User: The target is a bacterial poly(3-hydroxybutyrate) depolymerase.

Target sequence: MLLRFPVVLICAGMALPAWAGMPCGGDTACMVEGGDYRIEMPGDGDVRGAYVFFHGYKGSAELQMRQHRDLVETTLAHHLAFVAVDGVDGSWSVPNAPSKDRDEFRFVSNVLDDLKDRYDFGAQNTVIGGFSLGASMAYYATCRMGNRVDAMVTFSGVFWDPLPAPSDCVAEQPTAIHFHGRADRTFPLNGRAIGKSYHQGDVFRSVAVLREAAKCDITAGRKIVIDGIECDDVSGCQRGNNVLCIHDGGHEARANLLDAGLREVGFPE

Starting nanobody, numbered sequentially: QVQLQESGGGLVQAGGSLRLSCAASGSLPDNRFMTWYRQAPGKQREWVATMFKGDVAKYASSVEGRFTLSRDNAKNTVYLQMNSLKPEDTAVYYCNLKGRYDDYWGQGTQVTVSS

Predicted structure:
């Protein structure tokens, strides 16, 4: 910035960080205030939006892009960029969970701003999601900022106790699909204690928070089938519907479920 | 509706340059990804480059370093500057705008690179 002259200023000028607006993608992280993300585009140029994904505990954006290719390649096949958001030391500082390393709401807001500014990925074509603790991150982000995304597709993680009140969430919730294993012992359906001070939330109650915030008509619920799984679809909401799918597996995020979820929220192959 | 008009094609010798333009008009979608594709005779259409909002451009490996995208937002126009052209670049070049479910295509402009 050529305007970095501190002398005799009545008001301090704003200096942009050196990385602001620099090219990024592929092997180069995209930097924002508070952290970074990595992004990969479909190689055939057929890009319609983005899937913004929060990794599980002890993961990273770099590891996701390098080694956990099944979710990445599934996303690209649906004409979506894969956006791997990076936690702090492999974790997310969500409410009522152990990590206290970052203001995650400000950070996620900065990521969404950067995606909109660089790529025009915004509320009409951004799907948010995550796995395990990263799905918890997605839940809290969507609660506070659901009006900024088009859909949510999540795996094996929800809010932590005490759950947010419905009034803590925006009413303009997107269509959401949550996949959870009946045999999940890491984030069980009814939650569990984590050490002495923390408790994972109940999946059904967590989904109910978002449904109540969105003013969904709980009497308009119906069963639908997604990838052979009977799911509970609640509609009549202010914006999108809310789907809960419980499968027979454990603590996992499966590519075939992501494929079905992206199709269901309006991003087919 | 949406209309895309390509221009700037022609005949050029290998090593030469051309600049293609794609002007968009009509009821443009909110999220717009201006994309160039090309198709040589007897071959499948292939992706060349995509222009995103913040002057972010992505290129196919076959053209990276030789082709450059730019835009004029006031004119809703994207430009493809093609340098160091090779006979293999000979194709009809199509401008494309991607909506959520639909594509919009221009009529194409012929680029012929002679050896």
């Amino acid at each position: 910035m050529l305007l970095r002259f501190p002398v005799v200023l009545i008001c301090a000028g704003m200096a942009l960080p050196a990385w602001a607006g620099m090219p990024c993608g592929g092997d180069t992280a995209c930097m924002v205030e508070g952290g970074d993300y990595r992004i990969e585009m479909p190689g055939d140029g057929d890009v319609r939006g983005a899937y913004v994904f929060f990794h599980g505990y002890k993961g990273s954006a770099e590891l996701q892009m390098r080694q956990h290719r099944d979710l990445v390649e599934t996303t690209l096949a649906h004409h979506l960029a894969f956006v791997a958001v990076d936690g702090v030391d492999g974790s997310w500082s969500v409410p009522n969970a152990p990590s206290k390393d970052r203001d995650e709401f400000r950070f996620v807001s900065n990521v969404l701003d950067d995606l909109k500014d660089r790529y025009d990925f915004g509320a009409q074509n951004t799907v948010i999601g995550g796995f395990s603790l990263g799905a918890s991150m997605a839940y809290y982000a969507t609660c506070r900022m659901g009006n900024r995304v088009d859909a949510m597709v999540t795996f094996s993680g929800v809010f932590w106790d005490p759950l947010p009140a419905p009034s803590d969430c925006v009413a303009e919730q997107p269509t959401a699909i949550h996949f959870h294993g009946r045999a999940d012992r890491t984030f069980p359906l009814n939650g569990r204690a984590i050490g002495k001070s923390y408790h994972q939330g109940d999946v059904f109650r967590s989904v109910a928070v978002l449904r109540e915030a969105a003013k969904c008509d709980i009497t308009a619920g119906r069963k639908i089938v997604i990838d052979g799984i009977e799911c509970d679809d609640v509609s009549g909401c202010q914006r999108g519907n809310n789907v809960l799918c419980i499968h027979d597996g454990g603590h996992e995020a499966r590519a075939n479920l992501l494929d079905a979820g992206l199709r269901e929220v309006g991003f087919p192959e | 509706q949406v209309q895309l008009q390509e221009s700037g094609g022609g005949l050029v010798q290998a090593g030469g340059s051309l600049r293609l333009s794609c002007a968009a008009s009509g009821s443009l979608p909110d999220n717009r990804f201006m994309t160039w594709y090309r198709q040589a005779p007897g071959k499948q259409r292939e992706w060349v480059a995509t222009m995103f909002k913040g002057d972010v451009a992505k290129y196919a490996s076959s053209v990276e370093g030789r082709f450059t995208l730019s835009r004029d937002n006031a004119k809703n126009t994207v430009y493809l500057q093609m340098n160091s052209l090779k006979p293999e670049d000979t194709a009809v070049y199509y401008c494309n705008l991607k909506g959520r479910y639909d594509d919009y295509w221009g009529q194409g402009t012929q680029v012929t690179v002679s050896s």

Reply: All structures and outcomes here are computed predictions, with no lab measurement behind them.

User: Before I order G54Y/K98Y, does it hurt predicted binding?

Reply: Yes, severely, so the starting design stays the parent. Its Gly54 in CDR2 makes backbone hydrogen bonds with the target's Asp117 and Arg118, and Lys98 in CDR3 forms a salt bridge with the target's Asp46. The mutant has no reliable pose. Crowding at 54 or lost charge at 98 could be responsible.

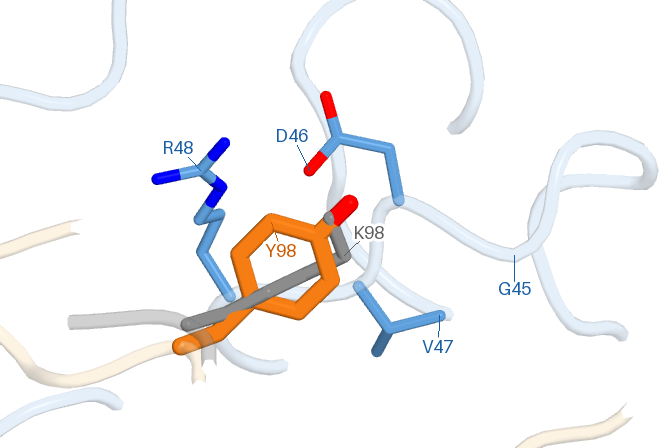
K98Y overlaid on the parent's pose near Asp46 and Arg48, with the old side chain gray, the new orange and target residues blue. Only one of the repeated predictions is pictured each time, with dashes for its possible hydrogen bonds; the text goes by what most predictions agree on, which may be fewer bonds.

User: Is N31H/R100K tolerated without loss of predicted affinity?

Reply: Yes, predicted affinity even improves, making this the parent. In CDR1, His31 adds a hydrogen bond to the target's Asn125, which Asn31 only rested against. In CDR3, Lys100 keeps arginine's salt bridge with the target's Asp150 and contact with Phe267, but bonds to the backbone of Gln124 instead of Val265 and Gly266. Either mutation could supply the gain.

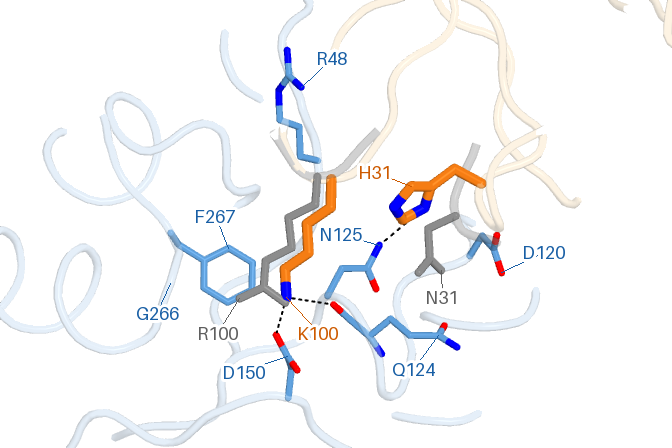
N31H/R100K beside the target's Gln124, Asn125, Asp150 and Phe267.

User: What is the net effect of G99N?

Reply: A predicted gain in binding, and it carries forward. Like glycine, Asn99 hydrogen-bonds through its backbone to the target's Arg48, while the binder's Tyr101 loses its bond to the target's Gly266. These contacts don't explain the gain, though replacing glycine might steady CDR3.

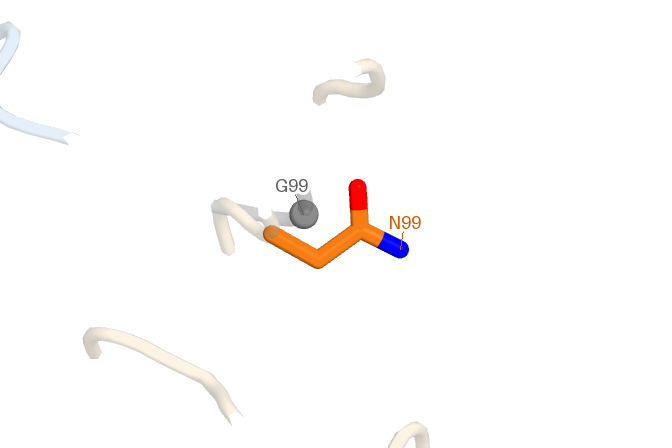
G99N, with no target residue close enough to draw.

User: Does Y101W/D102Q strengthen binding?

Reply: No, modelled binding weakens, and the parent stays. Tryptophan at 101, like tyrosine, only grazes the target's Arg48 and Gly266. Gln102 loses the backbone hydrogen bond that Asp102 makes to Arg48 and removes a negative charge near it, which may account for the decline.

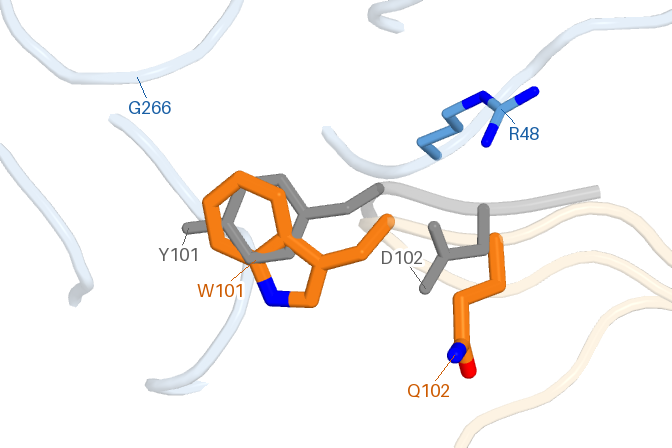
Y101W/D102Q near the target's Arg48 and Gly266.

User: Evaluate G54S/D103N: better, worse or equivalent?

Reply: A worse binder by prediction, so it is dropped. Ser54 trades glycine's backbone bond with the target's Arg118 for a bond to the Asp117 backbone. Neutral Asn103 gives up aspartate's salt bridge with the target's Arg48, and the binder's Asn99 loses its bond there too. Loosening the hold on Arg48 is a plausible cause.

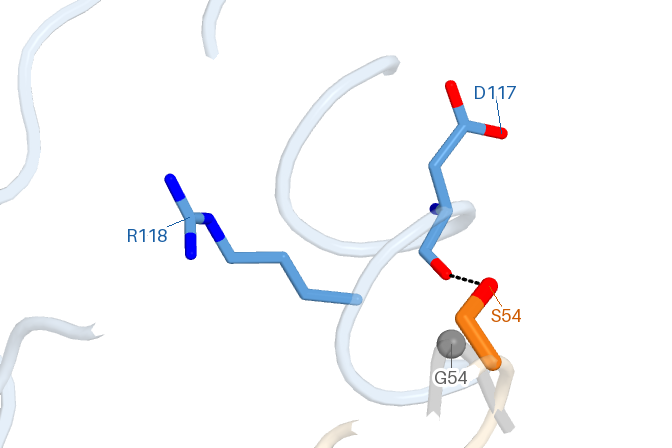
G54S beside the target's Asp117 and Arg118.

User: Before I order F52L/G54P, does it hurt binding?

Reply: Yes, predicted binding suffers greatly, and the parent stands. Phe52 in CDR2 nestles against the target's Met41, Val47 and Tyr119, and Gly54 bonds to the Arg118 backbone. No dependable pose emerges. Leucine may underfill that hydrophobic patch, while proline restricts the backbone and lacks an amide hydrogen.

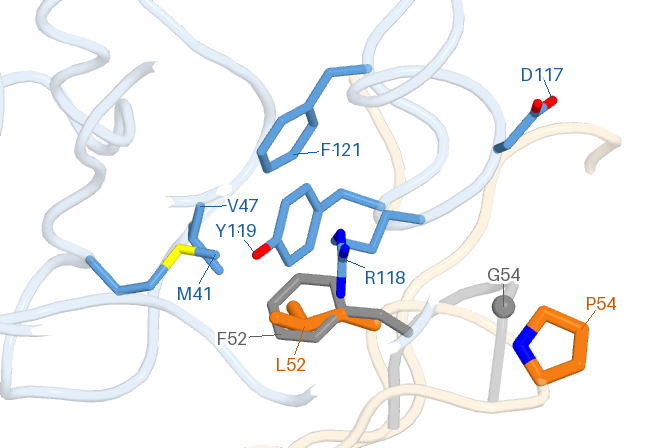
F52L/G54P overlaid on the parent's pose near Met41, Val47, Arg118 and Tyr119.

User: Is F52A/D102P tolerated?

Reply: No, predicted affinity falls sharply, and neither mutation is kept. The mutant's placement is uncertain. Alanine removes the ring lying on the target's Met41, Val47 and Tyr119, and proline could disrupt the backbone bond from position 102 to the target's Arg48.

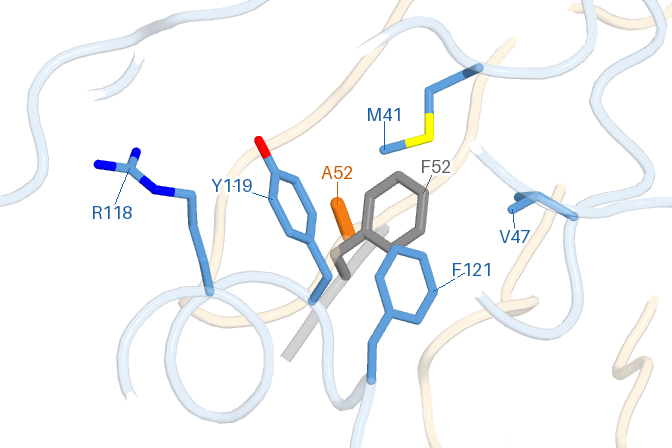
F52A overlaid on the parent's pose near Met41, Val47 and Tyr119.

User: What is the net effect of F52Y/K98I?

Reply: A large predicted loss of binding, with no trustworthy pose, so the parent remains. Tyrosine brings a polar hydroxyl to Phe52's hydrophobic site, and isoleucine cannot reproduce Lys98's salt bridge with the target's Asp46. Either could be costly.

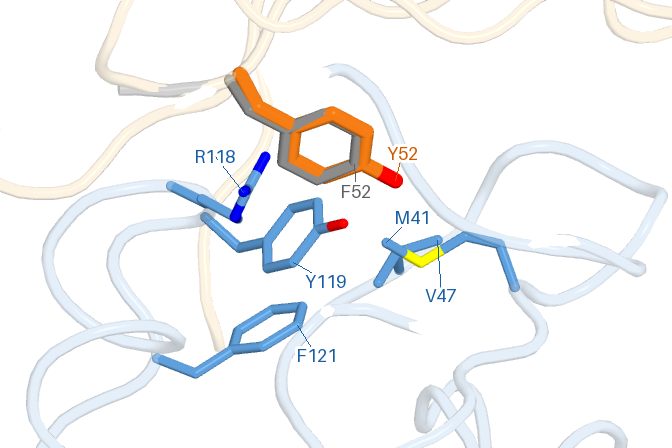
F52Y near the target's Met41, Val47 and Tyr119.

User: Does R32N/K58N strengthen binding?

Reply: Yes, predicted binding strengthens, giving a new parent. Position 32 only brushes the target's Asp120, before and after. Asn58 in CDR2 gives up lysine's bond to the target's Cys24 backbone and scarcely reaches Met41. These contacts leave the gain unexplained, though shedding two positive charges might help.

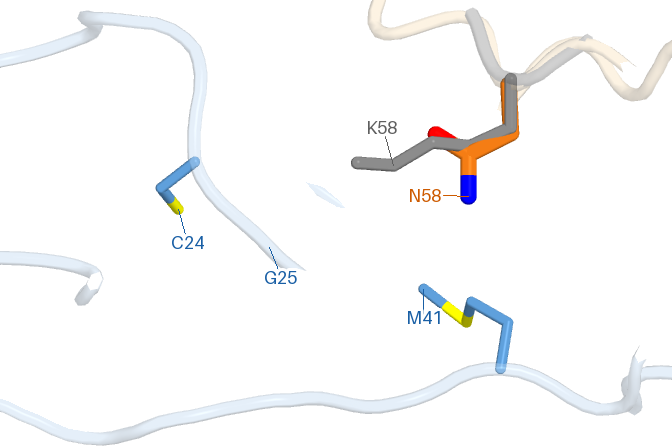
K58N near the target's Cys24, Gly25 and Met41.

User: Evaluate D30N/N32K: better, worse or equivalent?

Reply: A much worse binder in the model, so it is set aside. The parent's Asp30 and Asn32 just skim the target's Asp120. Asn30 makes no stable contact, while Lys32 reaches the target's Asp150 and Gly266. The binder's His31 and Asp102 lose their bonds to Gln124 and Arg48, respectively, suggesting that the new Asp150 salt bridge comes with a less favorable fit.

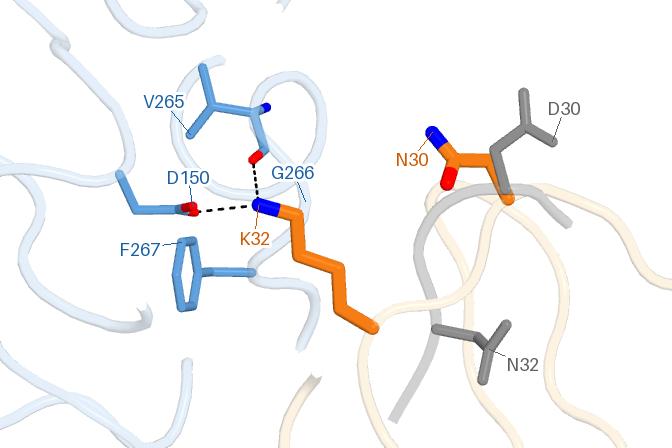
D30N/N32K near the target's Asp150 and Gly266, with the parent overlaid on the mutant's pose.

User: Before I order H31S/F52W, does it hurt binding?

Reply: Yes, expected binding drops steeply, and the parent is kept. Its His31 now lies against and hydrogen-bonds to the target's Asp120 and Gln124, whereas Ser31 bonds only to Asn125. Trp52 touches the same target residues as phenylalanine, including Phe121, but its bulk may shift the binder, whose Lys53 approaches the target's like-charged Lys116.

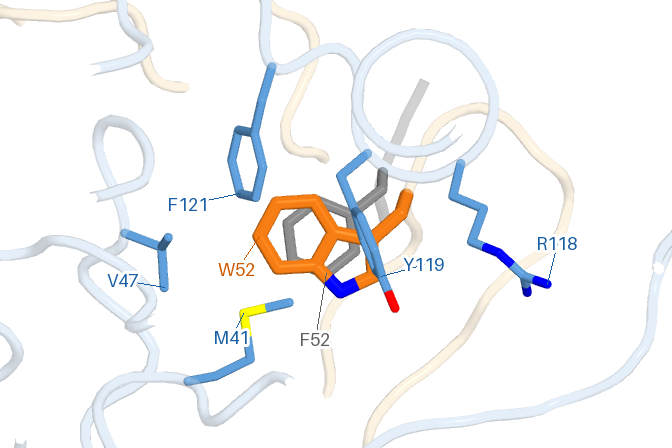
F52W beside the target's Met41, Val47, Tyr119 and Phe121.

User: Is H31T/F33V tolerated?

Reply: No, much of the predicted affinity is lost, so the parent stays. Thr31 retains the target's Asp120 but loses Gln124. Phe33 in CDR1 rests on the target's Arg48 and Phe121, while Val33 makes no lasting contact. Both replacements seem too short to cover the same surface.

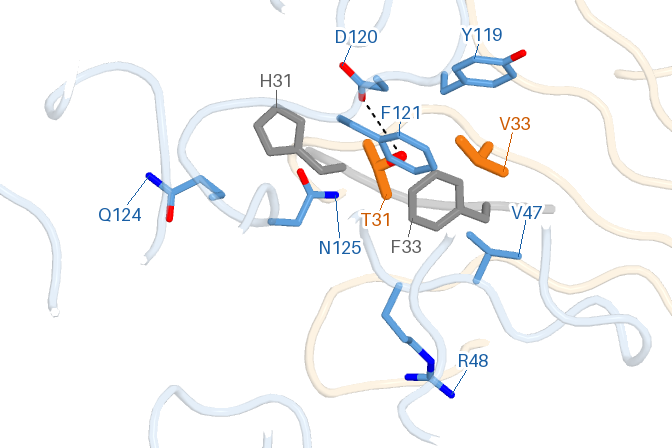
H31T/F33V near the target's Arg48, Asp120, Phe121 and Gln124.

User: What is the net effect of F33I/K98N?

Reply: A heavy predicted loss of binding, and the mutant is discarded. It has no credible pose. Isoleucine lacks the flat ring that Phe33 lays on the target's Arg48 and Phe121, and asparagine may be too short to follow Lys98 along Asp46 and Arg48.

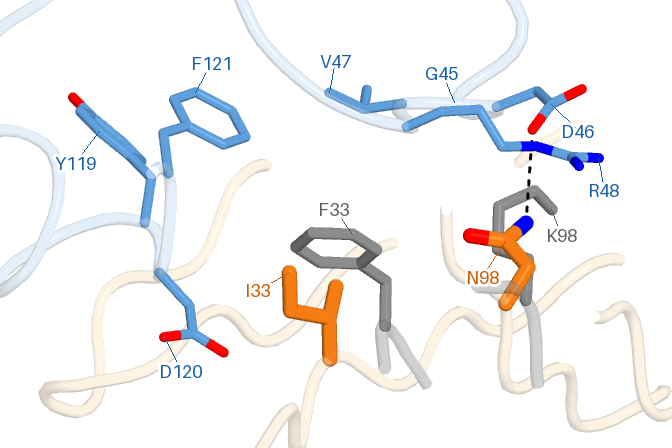
F33I/K98N near the target's Asp46, Arg48 and Phe121.

User: Does N32Y/K100T strengthen binding?

Reply: No, computed binding weakens, leaving the parent in place. Tyr32 loses asparagine's faint contact with the target's Asp120. Thr100 still touches the target's Phe267 but forfeits the Asp150 salt bridge, and the binder's Asp102 loses its bond to Arg48. The missing charge at 100 probably contributes.

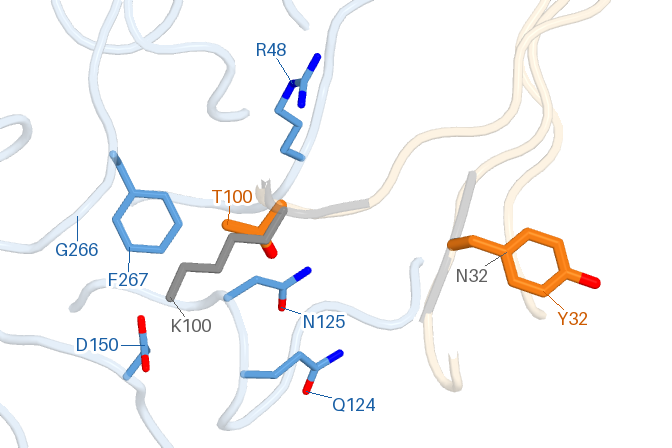
N32Y/K100T near the target's Arg48, Asp150 and Phe267.

User: Evaluate F33Y/Y101L: better, worse or equivalent?

Reply: Predicted to be a worse binder, so it is not adopted. Tyr33 keeps the ring contacts and adds hydrogen bonds to the target's Asn125 and the Tyr119 and Asp120 backbones. Leu101 meets the target's Pro268, whereas tyrosine hardly reaches Arg48. The binder's Lys98 regains its Asp46 salt bridge, but Gly54 loses its Arg118 bond. Extra contacts need not mean a better fit, as burying polar groups has a cost.

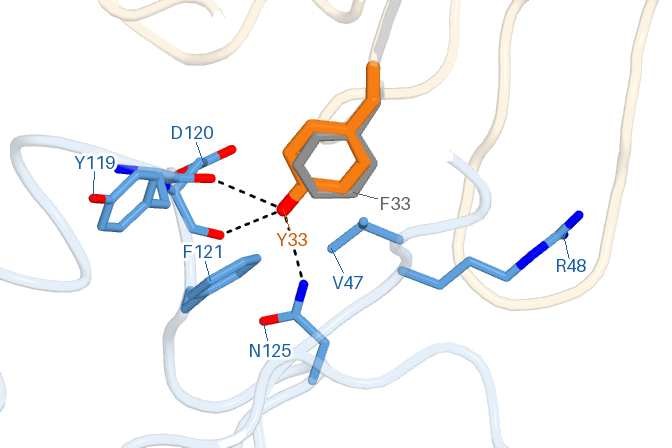
F33Y beside the target's Arg48, Tyr119, Asp120, Phe121 and Asn125.

User: Before I order F52Q/K100W, does it hurt binding?

Reply: Yes, predicted binding suffers badly, and the parent is retained. No convincing pose forms. Glutamine puts a polar group into Phe52's hydrophobic site, and bulky, neutral tryptophan cannot replace Lys100's salt bridge with the target's Asp150.

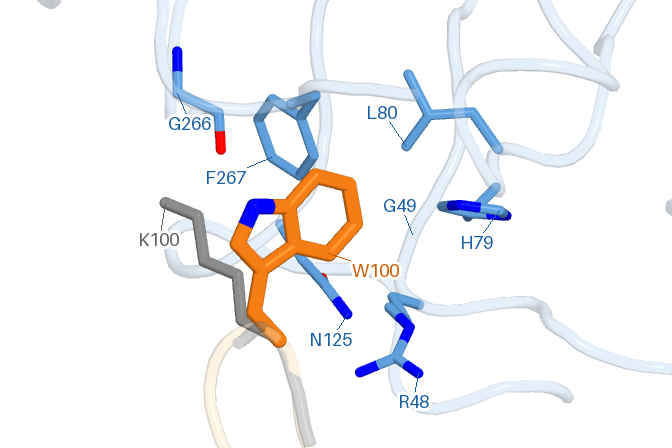
K100W overlaid on the parent's pose near Asn125, Gly266 and Phe267.

User: Which design is best overall?

Reply: N31H/R32N/K58N/G99N/R100K, whose predicted binding is far better than the starting design's, with a confidently modelled interface.

Final sequence: QVQLQESGGGLVQAGGSLRLSCAASGSLPDHNFMTWYRQAPGKQREWVATMFKGDVANYASSVEGRFTLSRDNAKNTVYLQMNSLKPEDTAVYYCNLKNKYDDYWGQGTQVTVSS

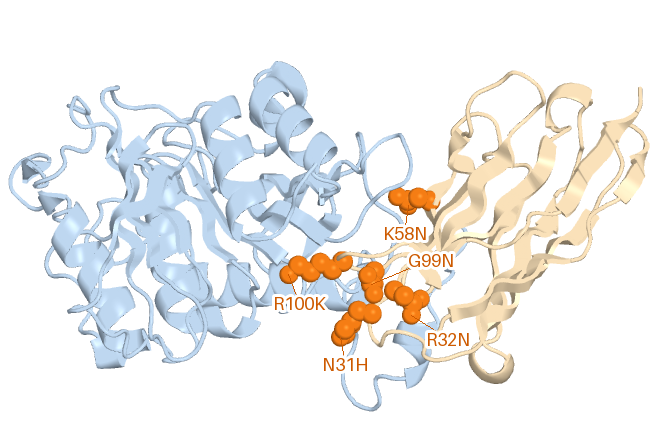
The final complex, with the target pale blue, the binder pale orange and mutated side chains as orange spheres.

User: What does this target want from a binder?

Reply: The predictions favor phenylalanine at binder position 52 against the target's Met41, Val47, Tyr119 and Phe121, and another at 33 against Arg48 and Phe121. They favor His31 bonding to Asp120 and Gln124, Gly54 against the Arg118 backbone, and Lys100 pairing with Asp150.

The target's Arg48 is a hub, held by the binder's Asp103 salt bridge and the backbones of Asn99 and Asp102, with Lys98 alongside. The framework's Tyr37 and Trp47 meet the target's Asp44, though neither is varied here.

The predictions argue against replacing Phe52, Gly54 or Lys98, shrinking 31 or 33, neutralizing 100, 102 or 103, and placing a positive charge at 32. Only G99N is tested alone, so the other preferences are inferences from paired mutations.